# Side-chain swaps in a minibinder against a Bdellovibrionota 8-oxo-dGTP diphosphatase

A tryptophan sat in the C-terminal loop of the target, an 8-oxo-dGTP diphosphatase from Bdellovibrionota, with all three helices of a 64-residue minibinder gathered around it. The structures and binding effects described here were all computed, so none is an experimental finding.

Target sequence: MSVKFVSVVIPLKKQDLSWKAWVQLRREDGPLDGQYEFPGGKIESGETSFQAAARELKEEVAVEYAEEQFSLFQITRHDYSDRKVCLHFHLLEVKDEQSGWSRGQWCDLGDIPKHMLEANRPIVEKLKDYLEQEPNLGEWK

Starting binder: VTRKEAREAFNELQFDGGELSPEIVEALRKLKEEASSEEASPSLKVFTEAFAELFEWLKEEREQ

The two are predicted to dock like this:
């Protein structure tokens, strides 16, 4: 059974004392069509999950950030009939005003659409709890 | 453990053909010790939890 490694980015911005996350509408020929998701994609051979996060954001959202700006938040695993998938969730705090940000929308964390991919729903609740601690997203220790 | 050192250890874990090397085990051990401190940042704690999750999952896959 093969294992697929996927890098996912949750772009975040603080606006009017609340957090918004960037989401995109998933379009596919399959059962996940029409659900919202965070940008992301397969980690390529020789690529770190952070490099994949930056690459996928540029490819899907048309914005550029250095890999060092992404923070690892959570890893989840999912077993499917034909493969195992390991998701690497990263946070990115957006403080600049790049002109990209295409093919999606900024949603208040309290209003994330109920048609979000099932695997992502627990992540949103963990993220809300995490942000209530008022972390400095760039702080390490 | 610095952020750069922690990210390097994590990256080694995820690369194709990567091994559960003594260096990765030691890096994770140090991170867990630091993350257990009351002074540890939320970012350090979530990073360490994610690193540990991947480590345990890969360990399980190697044993199958």
């Amino acid at each position: 059974m093969s294992v697929k490694f996927v890098s996912v980015v949750i772009p975040l911005k603080k606006q009017d004392l609340s957090w918004k996350a960037w989401v995109q509408l998933r379009r596919e020929d399959g059962p996940l069509d029409g659900q919202y998701e965070f940008p992301g994609g397969k980690i390529e051979s020789g690529e770190t999950s952070f490099q994949a996060a930056a690459r996928e954001l540029k490819e899907e959202v048309a914005v550029e950030y250095a890999e060092e700006q992404f923070s690892l938040f959570q890893i989840t695993r999912h077993d499917y009939s034909d493969r195992k998938v390991c998701l690497h969730f990263h946070l990115l705090e957006v403080k600049d005003e790049q002109s990209g940000w295409s093919r999606g929308q900024w949603c208040d964390l309290g209003d994330i659409p109920k048609h979000m991919l099932e695997a992502n729903r627990p992540i949103v609740e963990k993220l809300k709890d995490y942000l209530e601690q008022e972390p400095n997203l760039g702080e390490w220790k | 453990v610095t952020r750069k050192e922690a990210r390097e250890a994590f990256n080694e874990l995820q690369f194709d053909g990567g091994e559960l090397s003594p260096e990765i085990v030691e890096a994770l051990r140090k991170l867990k010790e630091e993350a257990s401190s009351e002074e540890a940042s939320p970012s350090l704690k979530v990073f360490t939890e994610a690193f540990a999750e991947l480590f345990e999952w890969l360990k399980e896959e190697r044993e199958q």

From that tryptophan, W140, the site ran across the target's strands to the loop at G46 to T48. Each round was made from, and compared with, the parent sequence, meaning the best design up to that point.

## 1. R7->V + Q14->H + F15->H

In binder helix 1, R7 touched target F50 and E68 and hydrogen-bonded to the backbone of E67 and F70. Q14 met target T48 and S49, and F15 covered G46 to T48.

Predicted binding was about the same, so the starting design stayed the parent. V7 kept only target F50, H14 moved to F5 and H15 kept T48. The lost hydrogen bonds were perhaps worth little, or the swaps offset one another.

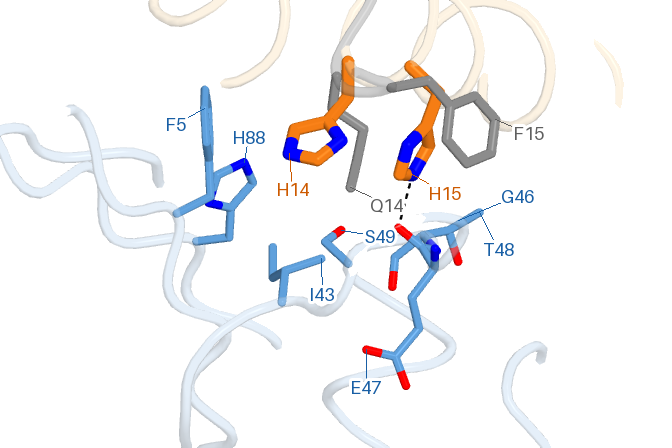
Q14->H and F15->H near target F5 and G46 to S49, with old side chains in gray, new ones in orange and target residues in blue. Here and below, any dashes link polar atoms that lie close in one sampled model; the text goes by what most predictions agree on, which may be fewer bonds.

## 2. W57->Y

Binder W57, in helix 3, lay against target V3, F5, R77, K84 and C86. Tyrosine left predicted affinity essentially unchanged and was not kept. It reached all of those except K84, suggesting that a smaller ring could serve this strand surface.

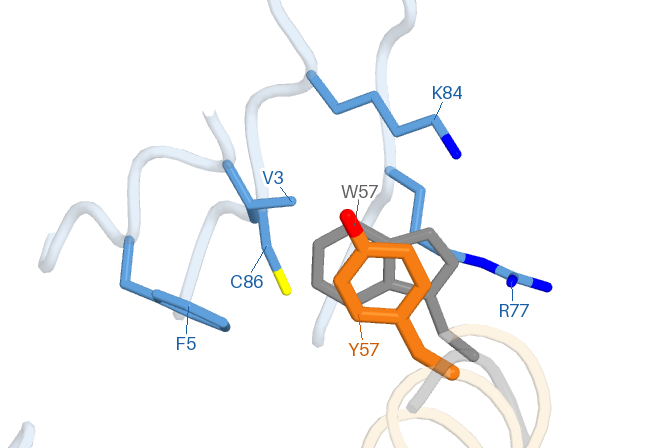
W57->Y among target V3, F5, R77, K84 and C86.

## 3. W57->F

The same tryptophan on the target's strands became phenylalanine. This brought a predicted gain, and the variant became the parent sequence.

F57 retained all of the tryptophan's partners, and binder E61 picked up target V3. Those contacts hardly explain the difference. Possibly this largely greasy patch preferred a ring without the polar group that both tryptophan and tyrosine carry.

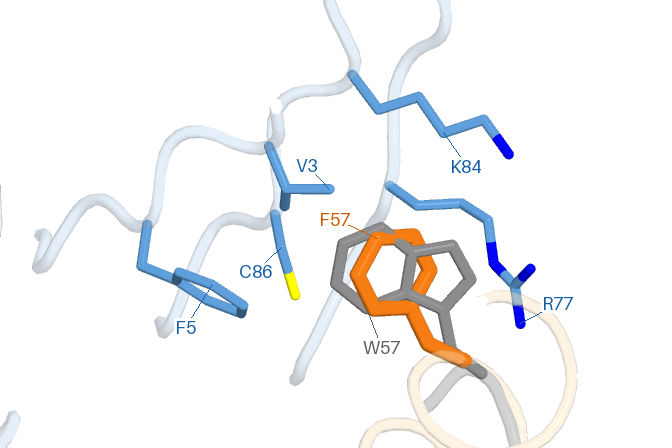
W57->F against target V3, F5, R77, K84 and C86.

## 4. S43->E

Near the start of helix 3, binder S43 hydrogen-bonded to the backbone of target E139. The swap made no clear difference to predicted binding and was dropped. Glutamate gave up that bond and leaned on target W140, which may have been an even trade.

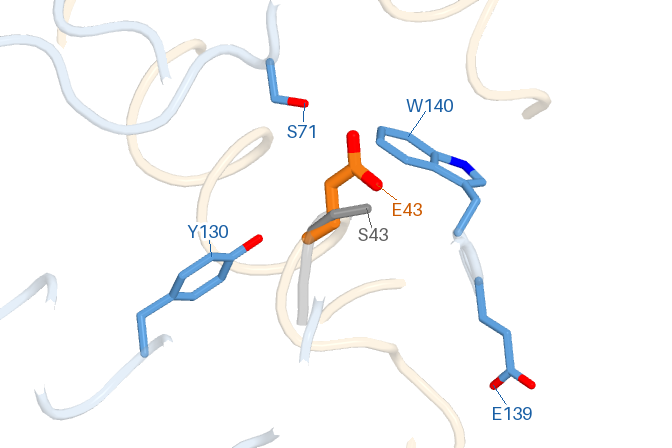
S43->E beside target E139 and W140.

## 5. L44->E

Binder L44 formed part of the hydrophobic wall around target W140. With glutamate there, the design was expected to be a much weaker binder and was discarded.

E44 still touched the tryptophan, but the binder shifted and its V1, R3 and A6 all lost contact with it. A carboxylate probably made a poor neighbor for the indole ring, particularly with target E139 nearby.

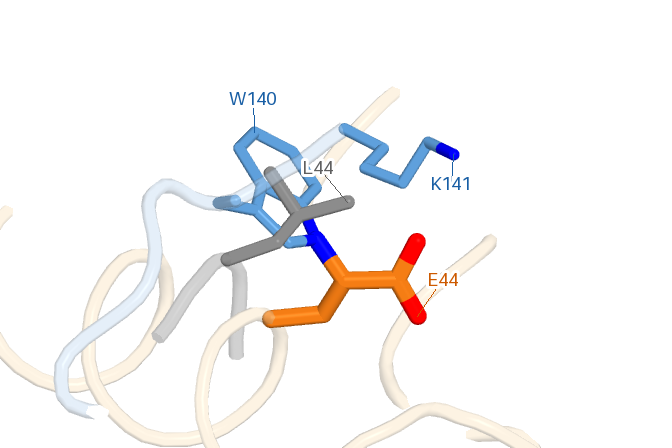
L44->E next to target W140 and K141.

## 6. V46->A

Binder V46, in helix 3, rested on target F73 and Y130. Predicted affinity held level with alanine, and the parent stood. A46 reached only F73, so the contact with Y130 seemed dispensable.

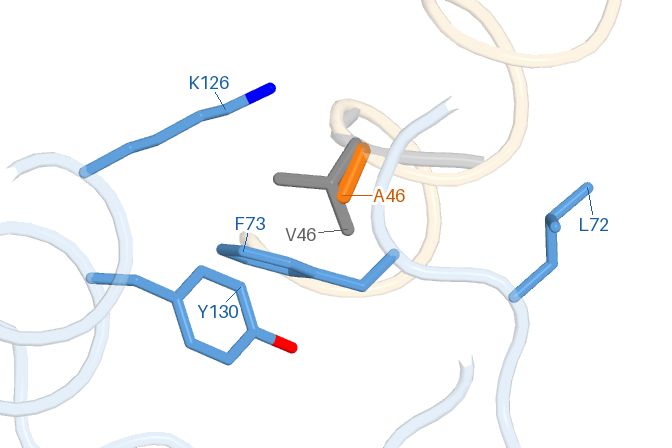
V46->A near target F73 and Y130.

## 7. F15->L + L44->K + E61->L

Binder F15 covered target G46 to T48 and L44 touched W140, while E61 met V3 and formed a salt bridge with K84. Predicted binding was stronger, and all three swaps entered the parent sequence.

L15 covered the same loop, K44 lay along target W140 and K141, and L61 kept V3 without the salt bridge. Binder S41 also gained a hydrogen bond to the target's E139 backbone. Lysine's long hydrocarbon stem could plausibly stand in for leucine while its charge stayed exposed, but no swap was tested alone, so none could take the credit.

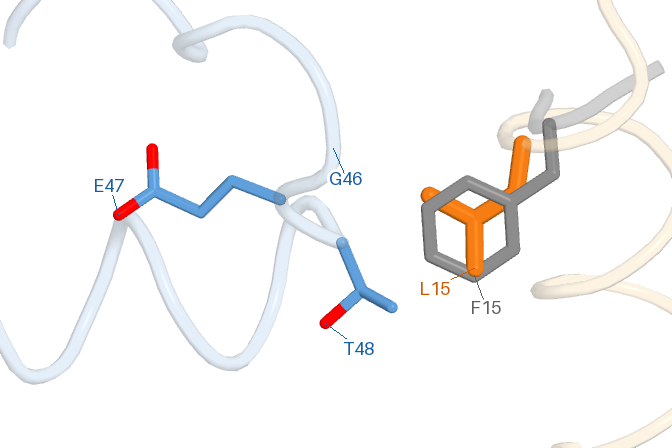
F15->L over target G46, E47 and T48.

## 8. E39->K

Binder E39, in the loop before helix 3, only grazed target K141. Reversing its charge gave neither a predicted gain nor a loss, and the swap was left out. Lysine was just as peripheral, which likely explained the indifference.

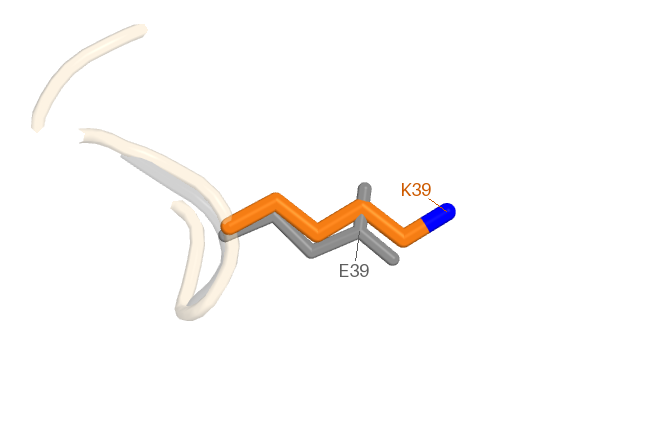
E39->K, with no target residue near enough to draw.

## 9. R7->L

Binder R7 touched target F50 and hydrogen-bonded to the backbone of E67 and F70. The leucine variant was expected to bind about as well and did not replace the parent.

L7 kept F50 without the hydrogen bonds, while binder R3 formed a salt bridge with target E139. As in round 1, the arginine's polar head appeared replaceable.

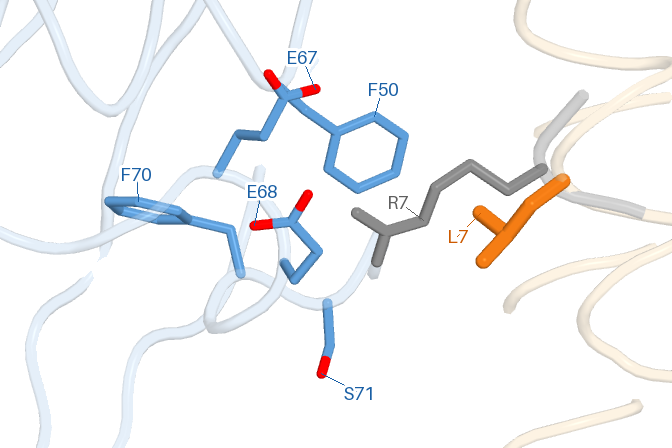
R7->L near target F50, E67 and F70.

## 10. E60->D

Late in helix 3, binder E60 formed a salt bridge with target R77. Predicted affinity was similar with aspartate, so glutamate stayed. The bridge survived, presumably because the flexible arginine could accommodate a shorter partner.

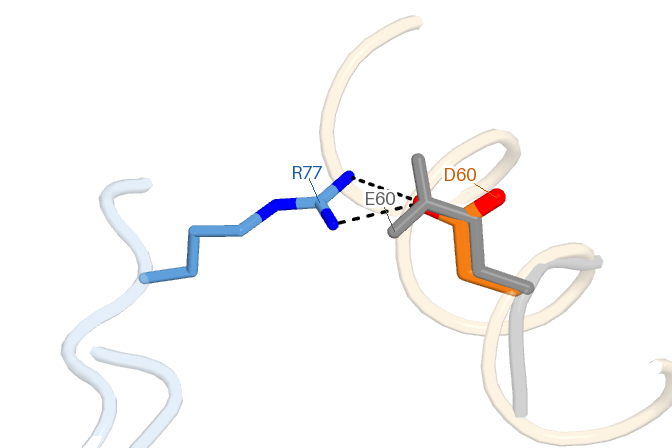
E60->D facing target R77.

## 11. V1->A + R3->E + E53->T

Binder V1 made a backbone hydrogen bond to target W140, and R3 touched that residue while bonding to the G138 backbone. Binder E53 lay on target I75 and paired with R77.

Together the swaps left predicted binding where it was, and none was kept. A1 preserved the backbone bond, which needs no particular side chain. E3 still touched W140, and T53 met I75 and R77 without a salt bridge, so that charge pair looked optional in this combination.

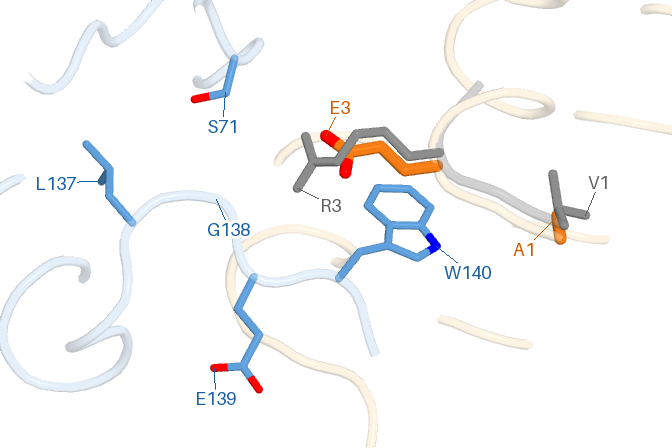
V1->A and R3->E beside target G138, E139 and W140.

## 12. F10->M

Binder F10, in helix 1, sat on target F50, L72 and I75. Methionine produced no real change in predicted affinity and was passed over. It retained only L72, and the contacts did not explain why that cost so little.

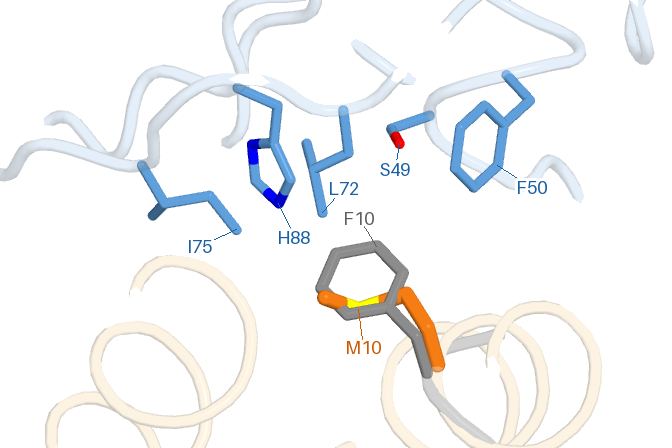
F10->M near target F50, L72 and I75.

## 13. V46->F

Binder V46, against target F73 and Y130, was enlarged to phenylalanine. Predicted binding stayed level, and valine remained.

The ring added target K126, but binder S43 lost its bond to the target's E139 backbone and L54 lost I75. With alanine also tolerated, this position seemed insensitive to size.

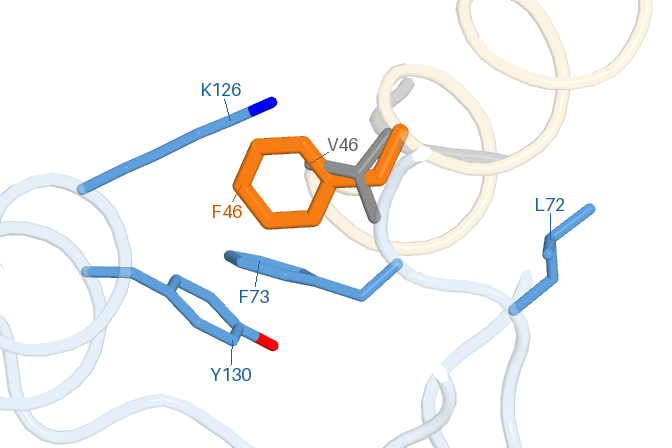
V46->F among target F73, K126 and Y130.

## 14. E49->P

Binder E49, within helix 3, formed a salt bridge with target K126. Proline caused a large predicted loss and was rejected.

The variant could not be placed reliably on the target, so there were no new contacts to interpret. Proline lacks the backbone NH that a helix needs, and it probably distorted the helix carrying much of the interface.

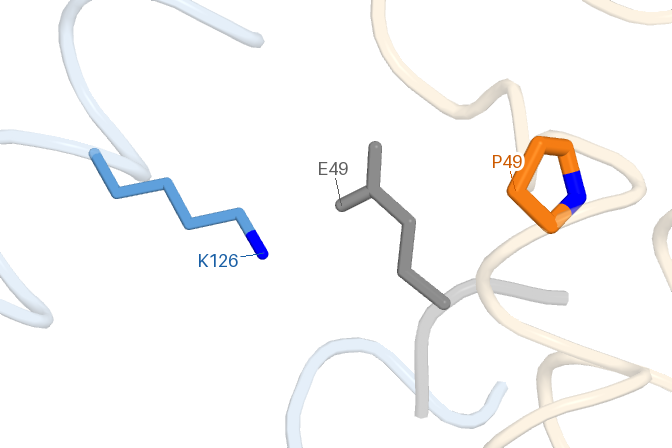
E49->P near target K126, with the variant overlaid on the earlier design's pose.

## 15. R3->I + K44->N + E60->Y

Binder R3 and K44 both flanked target W140, with R3 also bonding to the G138 backbone and K44 reaching K141. Binder E60 paired with target R77. Predicted affinity was far lower, and the parent was retained.

I3 still touched W140, but N44 scarcely reached it, and binder V1 and A6 lost it. Y60 traded the salt bridge for contact with target K84. A short polar residue at 44 may have opened up the tryptophan's surroundings, echoing round 5, though the other swaps could have contributed.

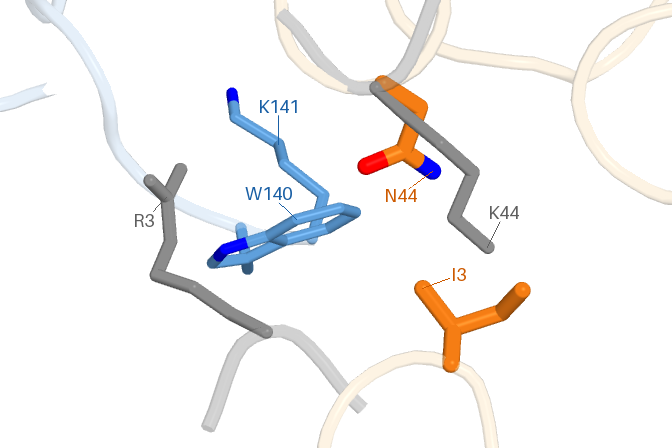
R3->I and K44->N by target W140 and K141, with the old binder overlaid on the new pose.

## 16. V1->N + R3->S + F57->K

Binder V1 and R3 held the target's loop at W140, while F57 covered target V3, F5, R77, K84 and C86. This variant was expected to be a far weaker binder and was set aside.

The binder moved, N1 only brushed W140, and neither S3 nor K57 kept a consistent partner. Lysine likely suited a greasy patch bordered by positive charges poorly, but both ends of the interface changed at once, so the cause remained uncertain.

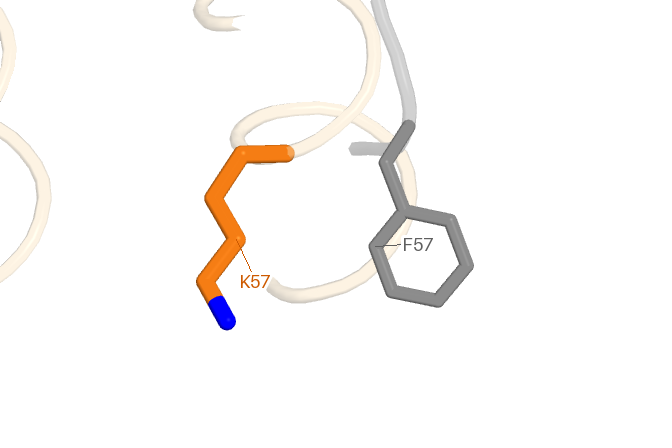
F57->K with the old binder overlaid on the new pose and no target residue near enough to draw.

## 17. L15->Y

Binder L15 lay over the target loop from G46 to T48. With tyrosine, predicted binding was comparable, and leucine stayed.

Y15 turned toward target F5, I43 and H88 and hydrogen-bonded to H88, while binder Q14 lost its own bond to that histidine. One set of contacts apparently just replaced another.

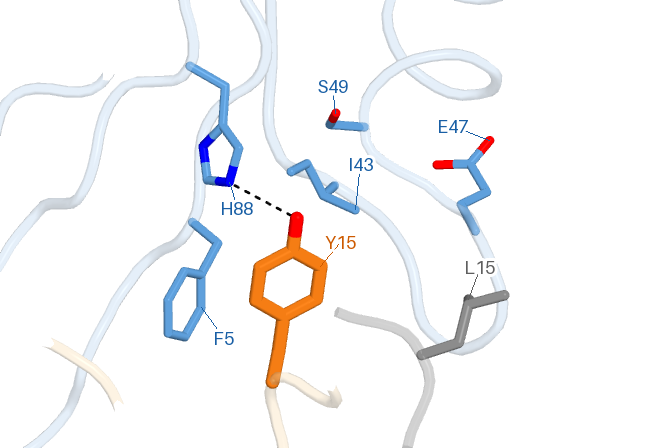
L15->Y near target F5, I43 and H88, with the old binder overlaid on the new pose.

## 18. E49->D

Binder E49, the partner of target K126, was shortened to aspartate. Predicted affinity hardly moved, and the swap was not adopted.

D49 had no lasting contact with the target. The salt bridge therefore seemed expendable, which pointed to backbone disruption as the trouble with proline in round 14.

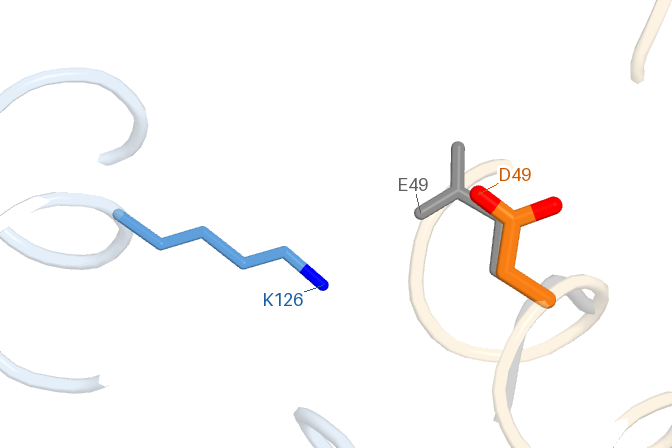
E49->D near target K126.

## 19. S41->R

Just before helix 3, binder S41 touched target E139 and K141 and hydrogen-bonded to the backbone of both. Arginine was neutral for predicted binding and was not carried forward.

R41 formed a salt bridge with target E134, kept a bond to the E139 backbone and touched W140. Binder L31 and S43 lost their contacts with that loop, perhaps cancelling any benefit.

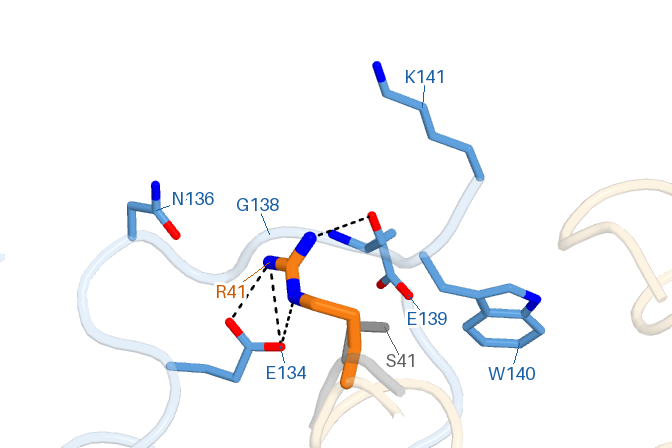
S41->R beside target E134, E139, W140 and K141.

## The final design and what the target wants

The best design came from round 7 and carried F15->L + L44->K + W57->F + E61->L. It had a confidently modelled interface and was expected to be a stronger binder than the starting design.

Final binder: VTRKEAREAFNELQLDGGELSPEIVEALRKLKEEASSEEASPSKKVFTEAFAELFEFLKELREQ

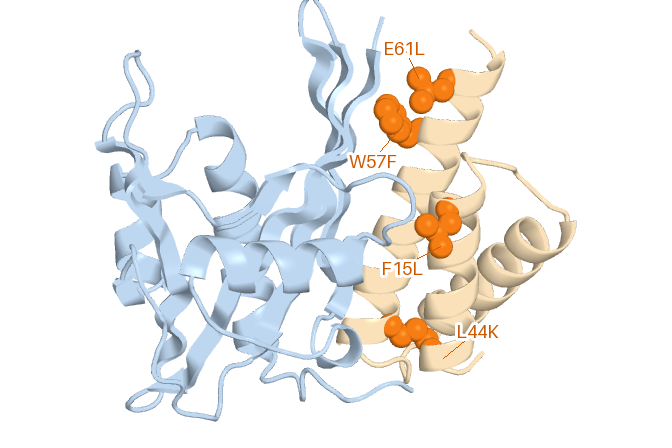
The whole final complex, with the target in pale blue, the binder in pale orange and side chains that differ from the start as orange spheres.

The predictions favored keeping target W140 enclosed, here by binder V1, R3, A6, L31, K44 and F47. Position 44 did well with a substantial hydrocarbon portion, as in leucine or lysine. At the other end, the target patch around V3, F5 and C86 favored an aromatic ring at binder 57, with phenylalanine ahead of tryptophan and tyrosine.

Between those patches, binder F10, F47, A50 and L54 made a nonpolar face against target L72 and I75, although only position 10 was varied. Binder positions 7, 15 and 46 accepted several sizes, and the salt bridges from 49, 53 and 61 could each be lost without a net predicted cost in the variants tried.

The predictions argued against glutamate at binder 44 and proline within helix 3. Asparagine at 44 and lysine at 57 also looked risky, though each appeared only alongside other swaps.